# Mutating an antibody against a bacterial DUF882 domain

The surface that this antibody Fv covered, on a bacterial DUF882 domain-containing protein, was a patchwork of strands, helices and loops, with charged side chains set among hydrophobic ones. All structures here were modelled, and every verdict on binding came from a computed interface score, not an experiment.

The target: MGNISKNFSRAEFACHCGCGYDEVSFALASALQKLRGRIGKPIVVISGCRCAKHNRAVGGAKSSQHLRGTAADVVAPGITLFELFNHALEIPEFSRGGIGIYPGRFLHLDVRGRPARWSYGGLTFPAALAKIQIDSAPLAGFVGPQGK

The starting antibody: VH: DVQLQESGPSLVKPSQTLSLTCSVTGDSVLSGDWSWIRKFPGNRLEYMGYVFYEGFLFYNPSLKSRISITRDTSKNQYYLDLNSVTTEDTATYYCANLLKGYWGQGTLVTVSA VL: DIVLTQSPATLSVTPGNSVSLSCRASQSILKDLHWYQQKSHESPRLLIKYASTLLSGIPSRFSGSGSGTDFTLSINSVETEDFGMYFCQQDLRTPSTFGGGTKLEIK

A model of the two together, with the target as the first chain:
Amino acid sequence: MGNISKNFSRAEFACHCGCGYDEVSFALASALQKLRGRIGKPIVVISGCRCAKHNRAVGGAKSSQHLRGTAADVVAPGITLFELFNHALEIPEFSRGGIGIYPGRFLHLDVRGRPARWSYGGLTFPAALAKIQIDSAPLAGFVGPQGK
Amino acid sequence: DVQLQESGPSLVKPSQTLSLTCSVTGDSVLSGDWSWIRKFPGNRLEYMGYVFYEGFLFYNPSLKSRISITRDTSKNQYYLDLNSVTTEDTATYYCANLLKGYWGQGTLVTVSA
Amino acid sequence: DIVLTQSPATLSVTPGNSVSLSCRASQSILKDLHWYQQKSHESPRLLIKYASTLLSGIPSRFSGSGSGTDFTLSINSVETEDFGMYFCQQDLRTPSTFGGGTKLEIK
């Protein structure tokens, strides 16, 4: 049992700079809990809330939903990014919100209240989608902001 | 104006760990992909791995048990460790951000007894 | 792993003539193919991304084409500064891989 939903705790969303910002929105946590229920497997939050300083450091957009606690970068071990994407589309808050594809890495999911679709790496969104459908290589590990 | 500079030993003995540093100026090692690539004698290039945004990692499966990529955000550096080297690991090693087109100058590392 | 085969291994050309360099993938890589130039004692320089997108600052005599498995880098009216090694790279399937290179040299 998590402290914000059945499978999620606020600490999982804390800003990686160590400032303590963990004000994840209920709408995001609720949407992630629905997604968790659909896939039946753990969801790992790679990045949740970001304070303004940390958002600048990682090259985040000035209007990033991570600043508002309404976005998470996620993976689900044992699920491909393509499968996770298809499940996320069945969650109204994500289908009506932002989805960013980071091939070989993670999905950005947010509850901004209007559709946005993009990809990392200079790819168009359709090209990134094709890439995650084709490339089934295992995802790499996670070391956090300190690189240790 | 972004610059990448490799540093480390030019000679490493077999079975030792090859350790290199990439010092980055003009951009943050937290922002984007920061890769290691090597070029063997005979001009063959190999993509070794990267560290990405929030510490996400990728290692080439051919190296997975021997390679480690880490970073130090306070120094704005990232590192390559390659364990248990053999003469087959003799190459010029580059740090790079491929999407932005940044490459270091390259450093030749010779593995020899 | 995706194997990229570059041909010819060496291409001799007189400045002013045009050339085409080939890169063939062992399976379809859609358009996820990138071209690099590496001159002697220099680092690789990205010329073209995604088969055909020329980077800012690269002379317009360079162009790229192809999709799927067959890709071409063309240099219209080769200049003396164009001699060196040319590599292709795919990034569709992990791990990313490079071709063996084509050496462009003066005839």

Numbering runs sequentially along each chain. Antibody residues are always called heavy or light, and all others belong to the target.

At the start, the heavy chain's CDR-H2 loop met a polar cluster of His16, Ser47, Arg50, His54 and Asp73, along with a neighboring patch around Arg105 and Phe106. The light chain reached toward Lys131 and Asp135. Each trial was built on and compared with the best design so far, the incumbent.

## Heavy F52M, L57A and L99K, light L55V

We begin with heavy F52M, L57A and L99K plus light L55V, which left predicted binding about the same. In CDR-H2, heavy Met52 traded Tyr102 and Tyr120 for Ile46 and Phe142, while heavy Ala57 replaced side-chain contact with Val143 by a backbone hydrogen bond. Heavy Lys99 kept Gly121 but lost Tyr120, and light position 55 made no lasting contact either way. Gains and losses may have cancelled, and the starting design stayed.

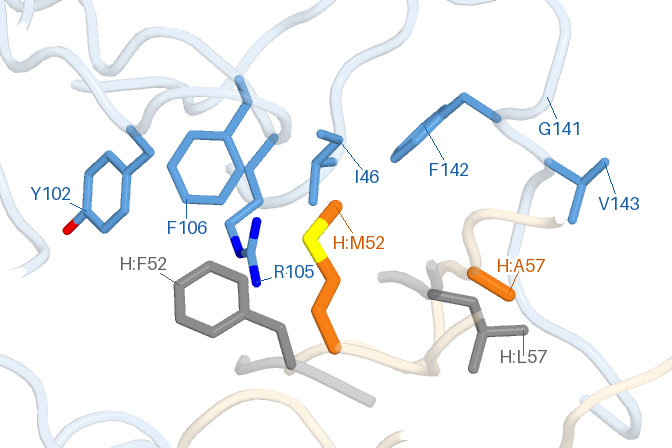
Heavy F52M and L57A near Arg105, Phe106 and Val143, with old side chains gray, new ones orange and target residues blue. Here and below, any dashes link polar atoms that lie close in one sampled model; only those that persist from model to model count as bonds in the text.

## Heavy G32I, Y50R and F58I, light L92Y

With heavy G32I, Y50R and F58I and light L92Y, predicted binding was far weaker. The heavy positions had only grazed the target, while light Leu92 had rested against Lys131. The mutant could not be placed reliably, so its contacts offered no explanation.

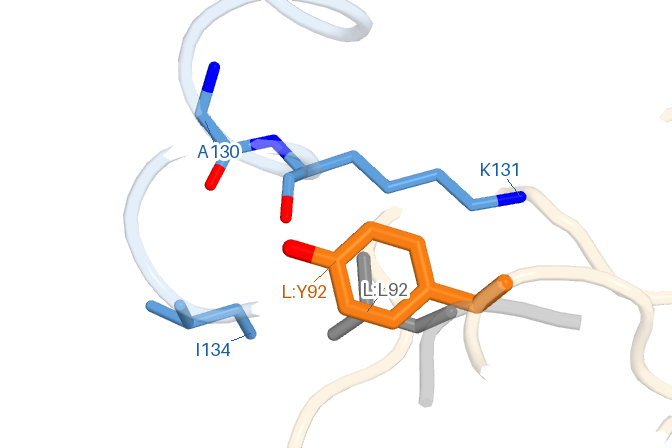
Light L92Y with Ala130, Lys131 and Ile134.

## Heavy S31I, F52T, Y53N and E54F

Heavy S31I, F52T, Y53N and E54F together underperformed badly in silico. Again the binding mode was uncertain. Heavy Ser31 had been peripheral, but heavy Phe52 had covered Arg105 and Phe106, and heavy Tyr53 and Glu54 had hydrogen-bonded into the polar cluster. Replacing them all plausibly removed the loop's anchorage.

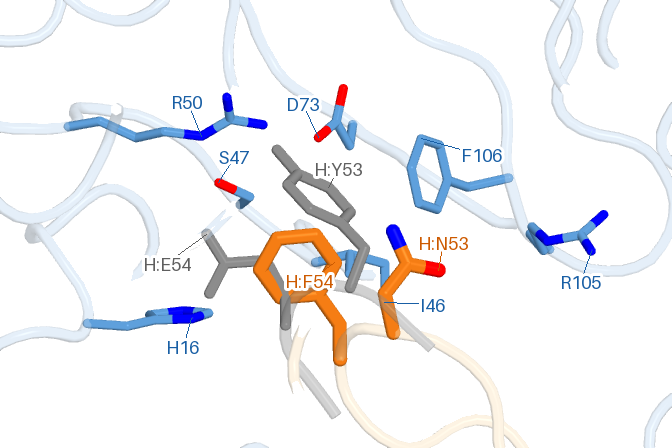
Heavy E54F and Y53N with His16, Ser47, Arg50 and Asp73.

## Light L92Y

Alone, light L92Y was predicted to bind more weakly. The larger ring in CDR-L3 kept Lys131 and added Ile134, but light Asp91 lost its salt bridge to Lys131, and light Thr94 lost a hydrogen bond to Asp135. Extra bulk seemed to come at the neighbors' expense.

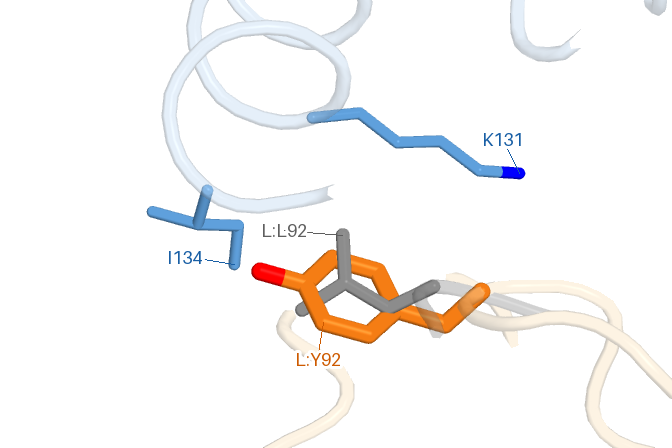
Light L92Y beside Lys131 and Ile134.

## Light L92R

Light L92R was also expected to reduce affinity. Arginine left the like-charged Lys131 for Ile134, and the same light Thr94 bond disappeared, though the heavy chain gained contact with Gly141. Both larger replacements thus appeared to disturb a loop that leucine fitted.

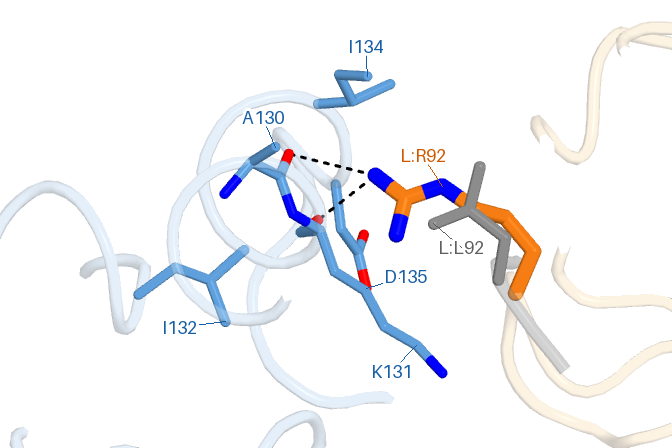
Light L92R near Lys131, Ile134 and Asp135.

## Heavy D33E

Heavy D33E was computed to be favorable and became the incumbent. The longer acid in CDR-H1 retained the salt bridge to Arg105 but gave up its contacts with Tyr120. Elsewhere, light Arg93 gained a hydrogen bond to the Ile134 backbone, and heavy Ser28 lost one to Ala57. Glutamate may have reached Arg105 more comfortably, but the contacts did not clearly explain the gain.

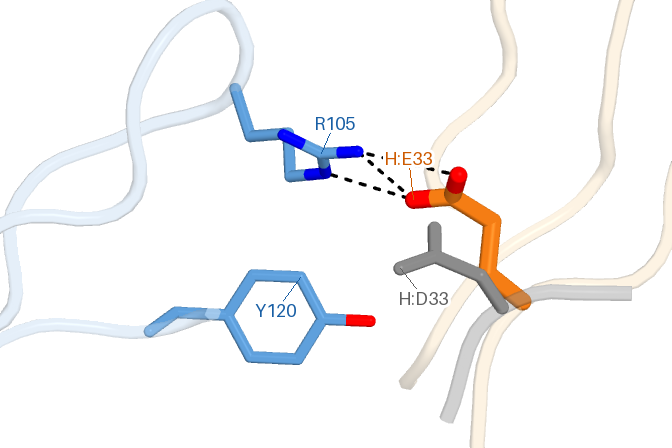
Heavy D33E with Arg105 and Tyr120.

## Heavy G55K

Predicted binding was weaker with heavy G55K. The glycine's backbone hydrogen bond to Gln146 gave way to lysine contact with His16, while heavy Tyr50 stopped resting on Arg105 and heavy Phe56 on Phe106. A long, charged side chain may have unsettled CDR-H2.

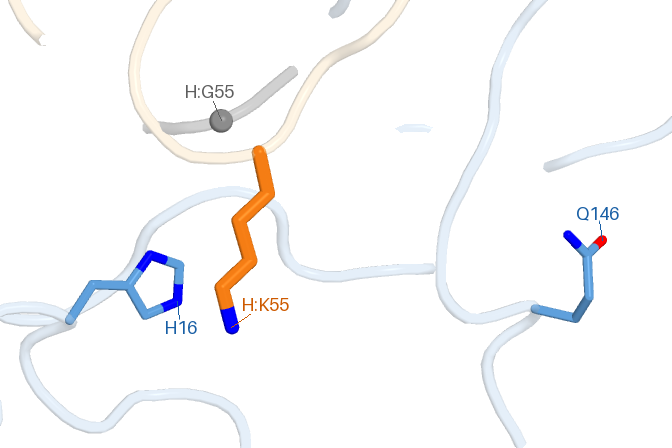
Heavy G55K with His16 and Gln146.

## Heavy F56L

Heavy F56L made little computed difference and was not kept. Leucine held on to Arg105 and Phe142 but no longer reached Ile46 or Phe106, and heavy Glu54 lost its salt bridge to Arg50. Apparently this hydrophobic site did not require a ring.

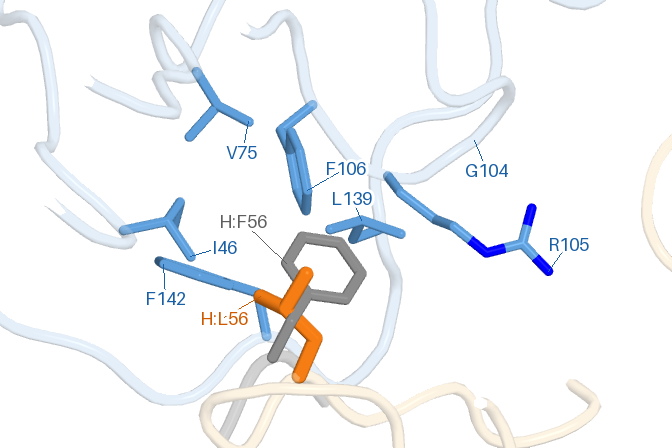
Heavy F56L among Ile46, Arg105, Phe106 and Phe142.

## Heavy S28N

Heavy S28N left expected affinity essentially unchanged, so the incumbent stood. Serine and asparagine both merely brushed Ala57, as one would expect of small polar residues at the rim.

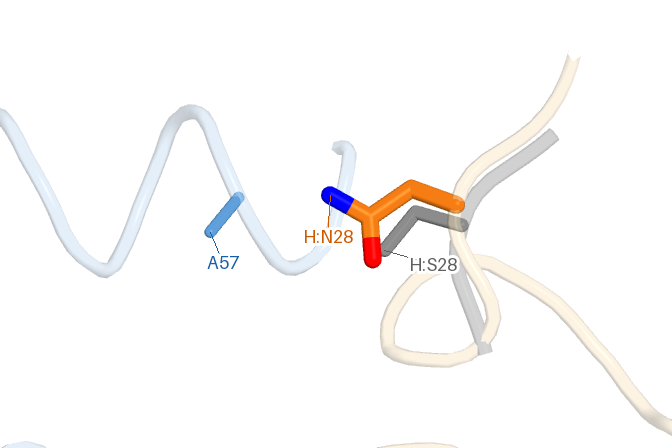
Heavy S28N next to Ala57.

## Heavy F52M, F56L and L99K, light Y50F

The combination of heavy F52M, F56L and L99K with light Y50F outperformed the incumbent in silico and replaced it. Heavy Met52 kept Arg105 and Tyr120 but released Tyr102 and Phe106, while heavy Leu56 traded Ile46 for Ala140. In CDR-H3, heavy Lys99 added Gly121, although its charge lay near Arg105. Without a hydroxyl, light Phe50 lost its bond to Gly121 but lay against Gly122 as well as Leu123. Heavy Glu33 also gained a hydrogen bond to Tyr120. The more flexible side chains may have settled better together, but no single mutation could be credited.

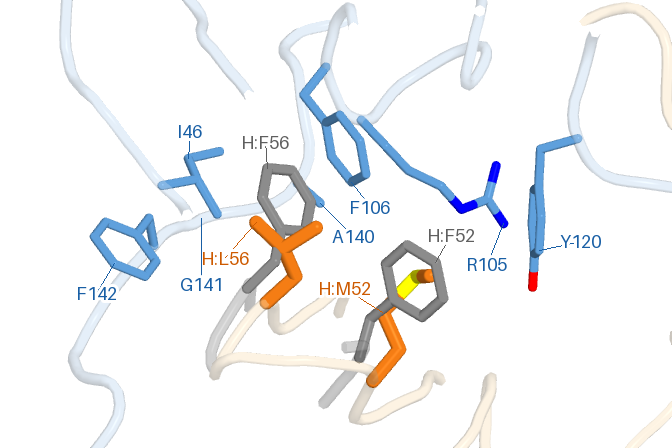
Heavy F56L and F52M around Arg105, Phe106, Tyr120 and Phe142.

## Heavy L57G

Heavy L57G was predicted to bind far more weakly. Side-chain contact with Val143 vanished, and the backbone hydrogen bond moved from Gly141 to Val143. Heavy Tyr53 also lost its bond to Arg50. Since alanine had been tolerated here in a combination, glycine's flexibility may have mattered more than the missing bulk.

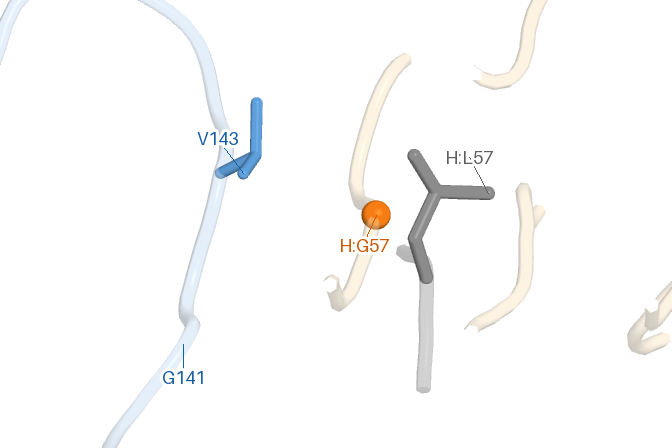
Heavy L57G with Gly141 and Val143.

## Heavy L30Y, Y50W, M52W and E54I

Taken together, heavy L30Y, Y50W, M52W and E54I were computed to be unfavorable. Heavy Trp52 added Tyr102 and Phe106, but heavy Tyr30 lost Val58, and heavy Trp50 lacked the tyrosine's hydrogen bond to Arg105. Heavy Ile54 could not make the glutamate's bonds to His16, Ser47 and His54. New hydrophobic contact seemingly failed to repay the polar losses.

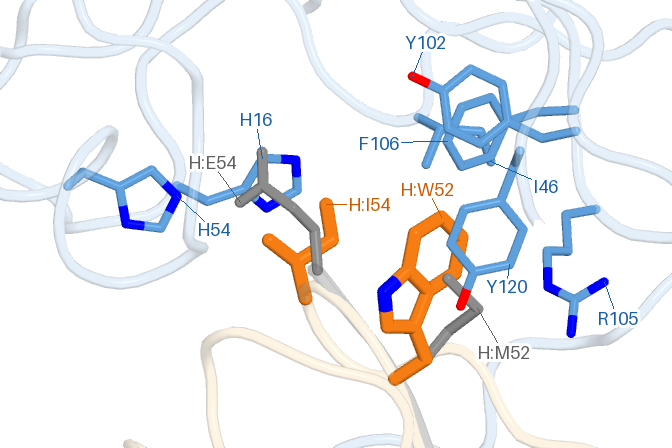
Heavy E54I and M52W with His16, His54, Arg105 and Phe106.

## Heavy E54L

By itself, heavy E54L was expected to reduce affinity sharply. Leucine touched His16, Ile46 and Ser47 but offered no side-chain hydrogen bonds, and heavy Tyr53 lost its hold on Asp73. This suggested that the polar cluster needed a hydrogen-bonding partner, consistent with the earlier combinations carrying phenylalanine or isoleucine here.

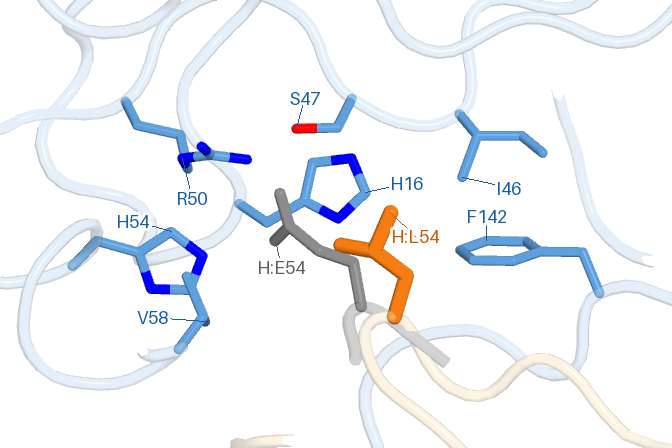
Heavy E54L among His16, Ser47, Arg50 and His54.

## Heavy Y50F, Y53S and L56R, light D91T

Heavy Y50F, Y53S and L56R with light D91T gave weaker predicted binding. Heavy Phe50 lost the hydrogen bond to Arg105, and heavy Ser53 bonded to the Val58 backbone instead of Arg50 and Asp73. Heavy Arg56 reached Ile46 and the Arg105 backbone but left Phe106, Ala140 and Phe142. Neutral light Thr91 forfeited the salt bridge to Lys131. Any of these losses could have contributed.

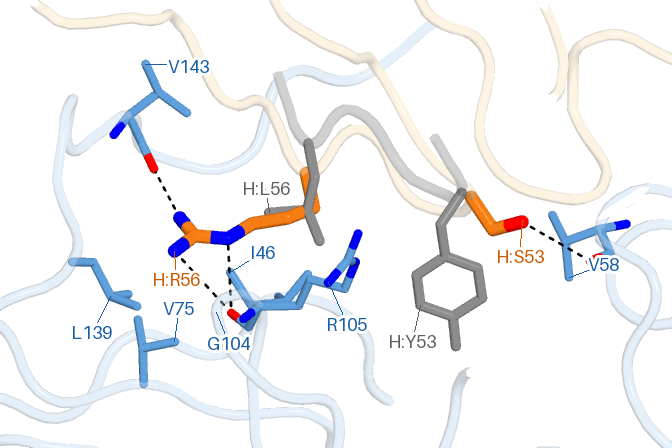
Heavy L56R and Y53S near Ile46, Val58 and Arg105.

## Heavy G55P

With heavy G55P, the antibody was predicted to bind more tightly, and this became the incumbent. Like glycine, proline only skimmed the stretch from Gly141 to Val143, although heavy Tyr53 gained contact with Ile46. Proline restricts the backbone, so it may have steadied CDR-H2 in a way that lysine could not.

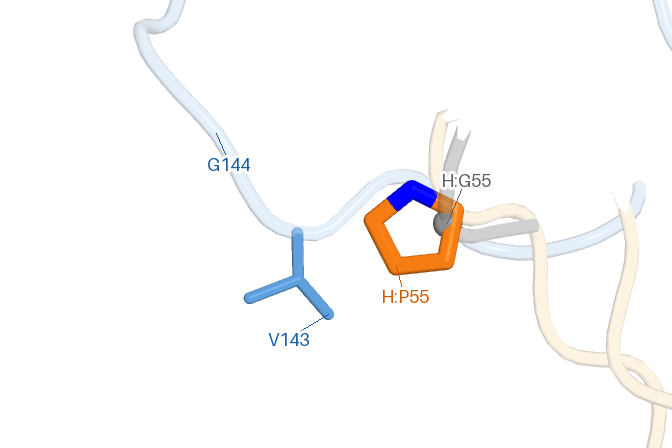
Heavy G55P beside Val143 and Gly144.

## Light R93N

Light R93N underperformed in silico. The shorter asparagine lost arginine's hydrogen bond to the Ile134 backbone. The salt bridge from light Asp91 to Lys131 and the backbone bond from light Thr94 to Asp135 went too, suggesting that arginine's reach helped seat CDR-L3.

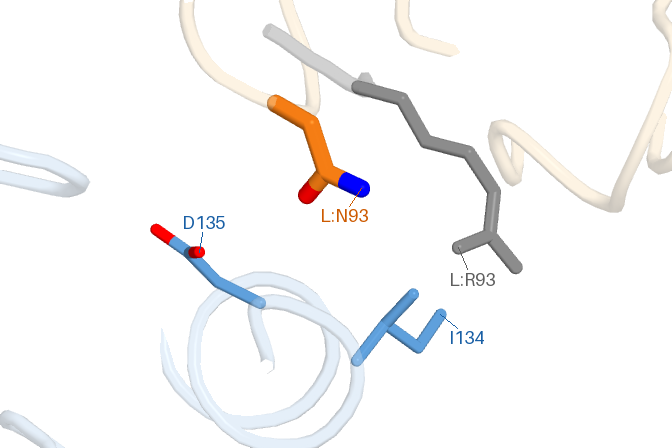
Light R93N with Ile134 and Asp135.

## Heavy L30T

Heavy L30T was computed to be unfavorable. Leucine had covered the helical residues Ala57 and Val58, whereas threonine made only a hydrogen bond to the Ala57 backbone. That was apparently a poor exchange on a nonpolar patch.

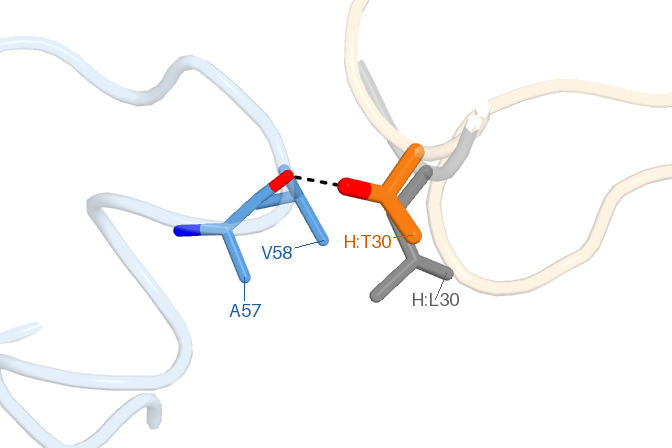
Heavy L30T against Ala57 and Val58.

## What the predictions favored

The best design carried heavy D33E, F52M, G55P, F56L and L99K, and light Y50F. Its interface was modelled with confidence, and its predicted binding was far stronger than at the start.

The final antibody: VH: DVQLQESGPSLVKPSQTLSLTCSVTGDSVLSGEWSWIRKFPGNRLEYMGYVMYEPLLFYNPSLKSRISITRDTSKNQYYLDLNSVTTEDTATYYCANLKKGYWGQGTLVTVSA VL: DIVLTQSPATLSVTPGNSVSLSCRASQSILKDLHWYQQKSHESPRLLIKFASTLLSGIPSRFSGSGSGTDFTLSINSVETEDFGMYFCQQDLRTPSTFGGGTKLEIK

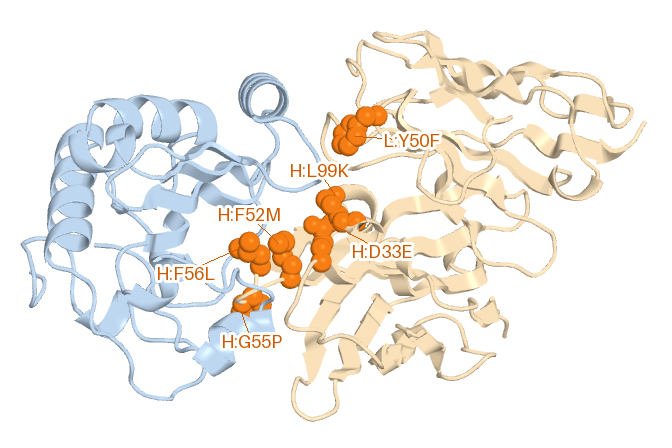
The final complex, with the target pale blue, the antibody pale orange and side chains that differ from the start as orange spheres.

So what did this target want? The predictions favored a CDR-H2 that satisfied the polar cluster, with heavy Glu54 bonding to His16, Ser47 and His54, and heavy Tyr53 to Arg50 and Asp73. The evidence was most direct for the glutamate. They also favored proline at heavy 55 and a residue other than glycine at heavy 57.

Around Arg105, the preferred design offered glutamate at heavy 33, a tyrosine hydroxyl at heavy 50 and medium-sized hydrophobic side chains at heavy 52 and 56, the latter pair favored only in combination. Leucine at heavy 30 suited Ala57 and Val58. On the light chain, the models favored leucine at 92 and arginine at 93, flanked by light Asp91 pairing with Lys131 and light Thr94 with Asp135.

The predictions argued against hydrophobic residues at heavy 54, lysine at heavy 55 and larger side chains at light 92. Added contact was seldom computed to pay when it displaced the hydrogen bonds and salt bridges nearby.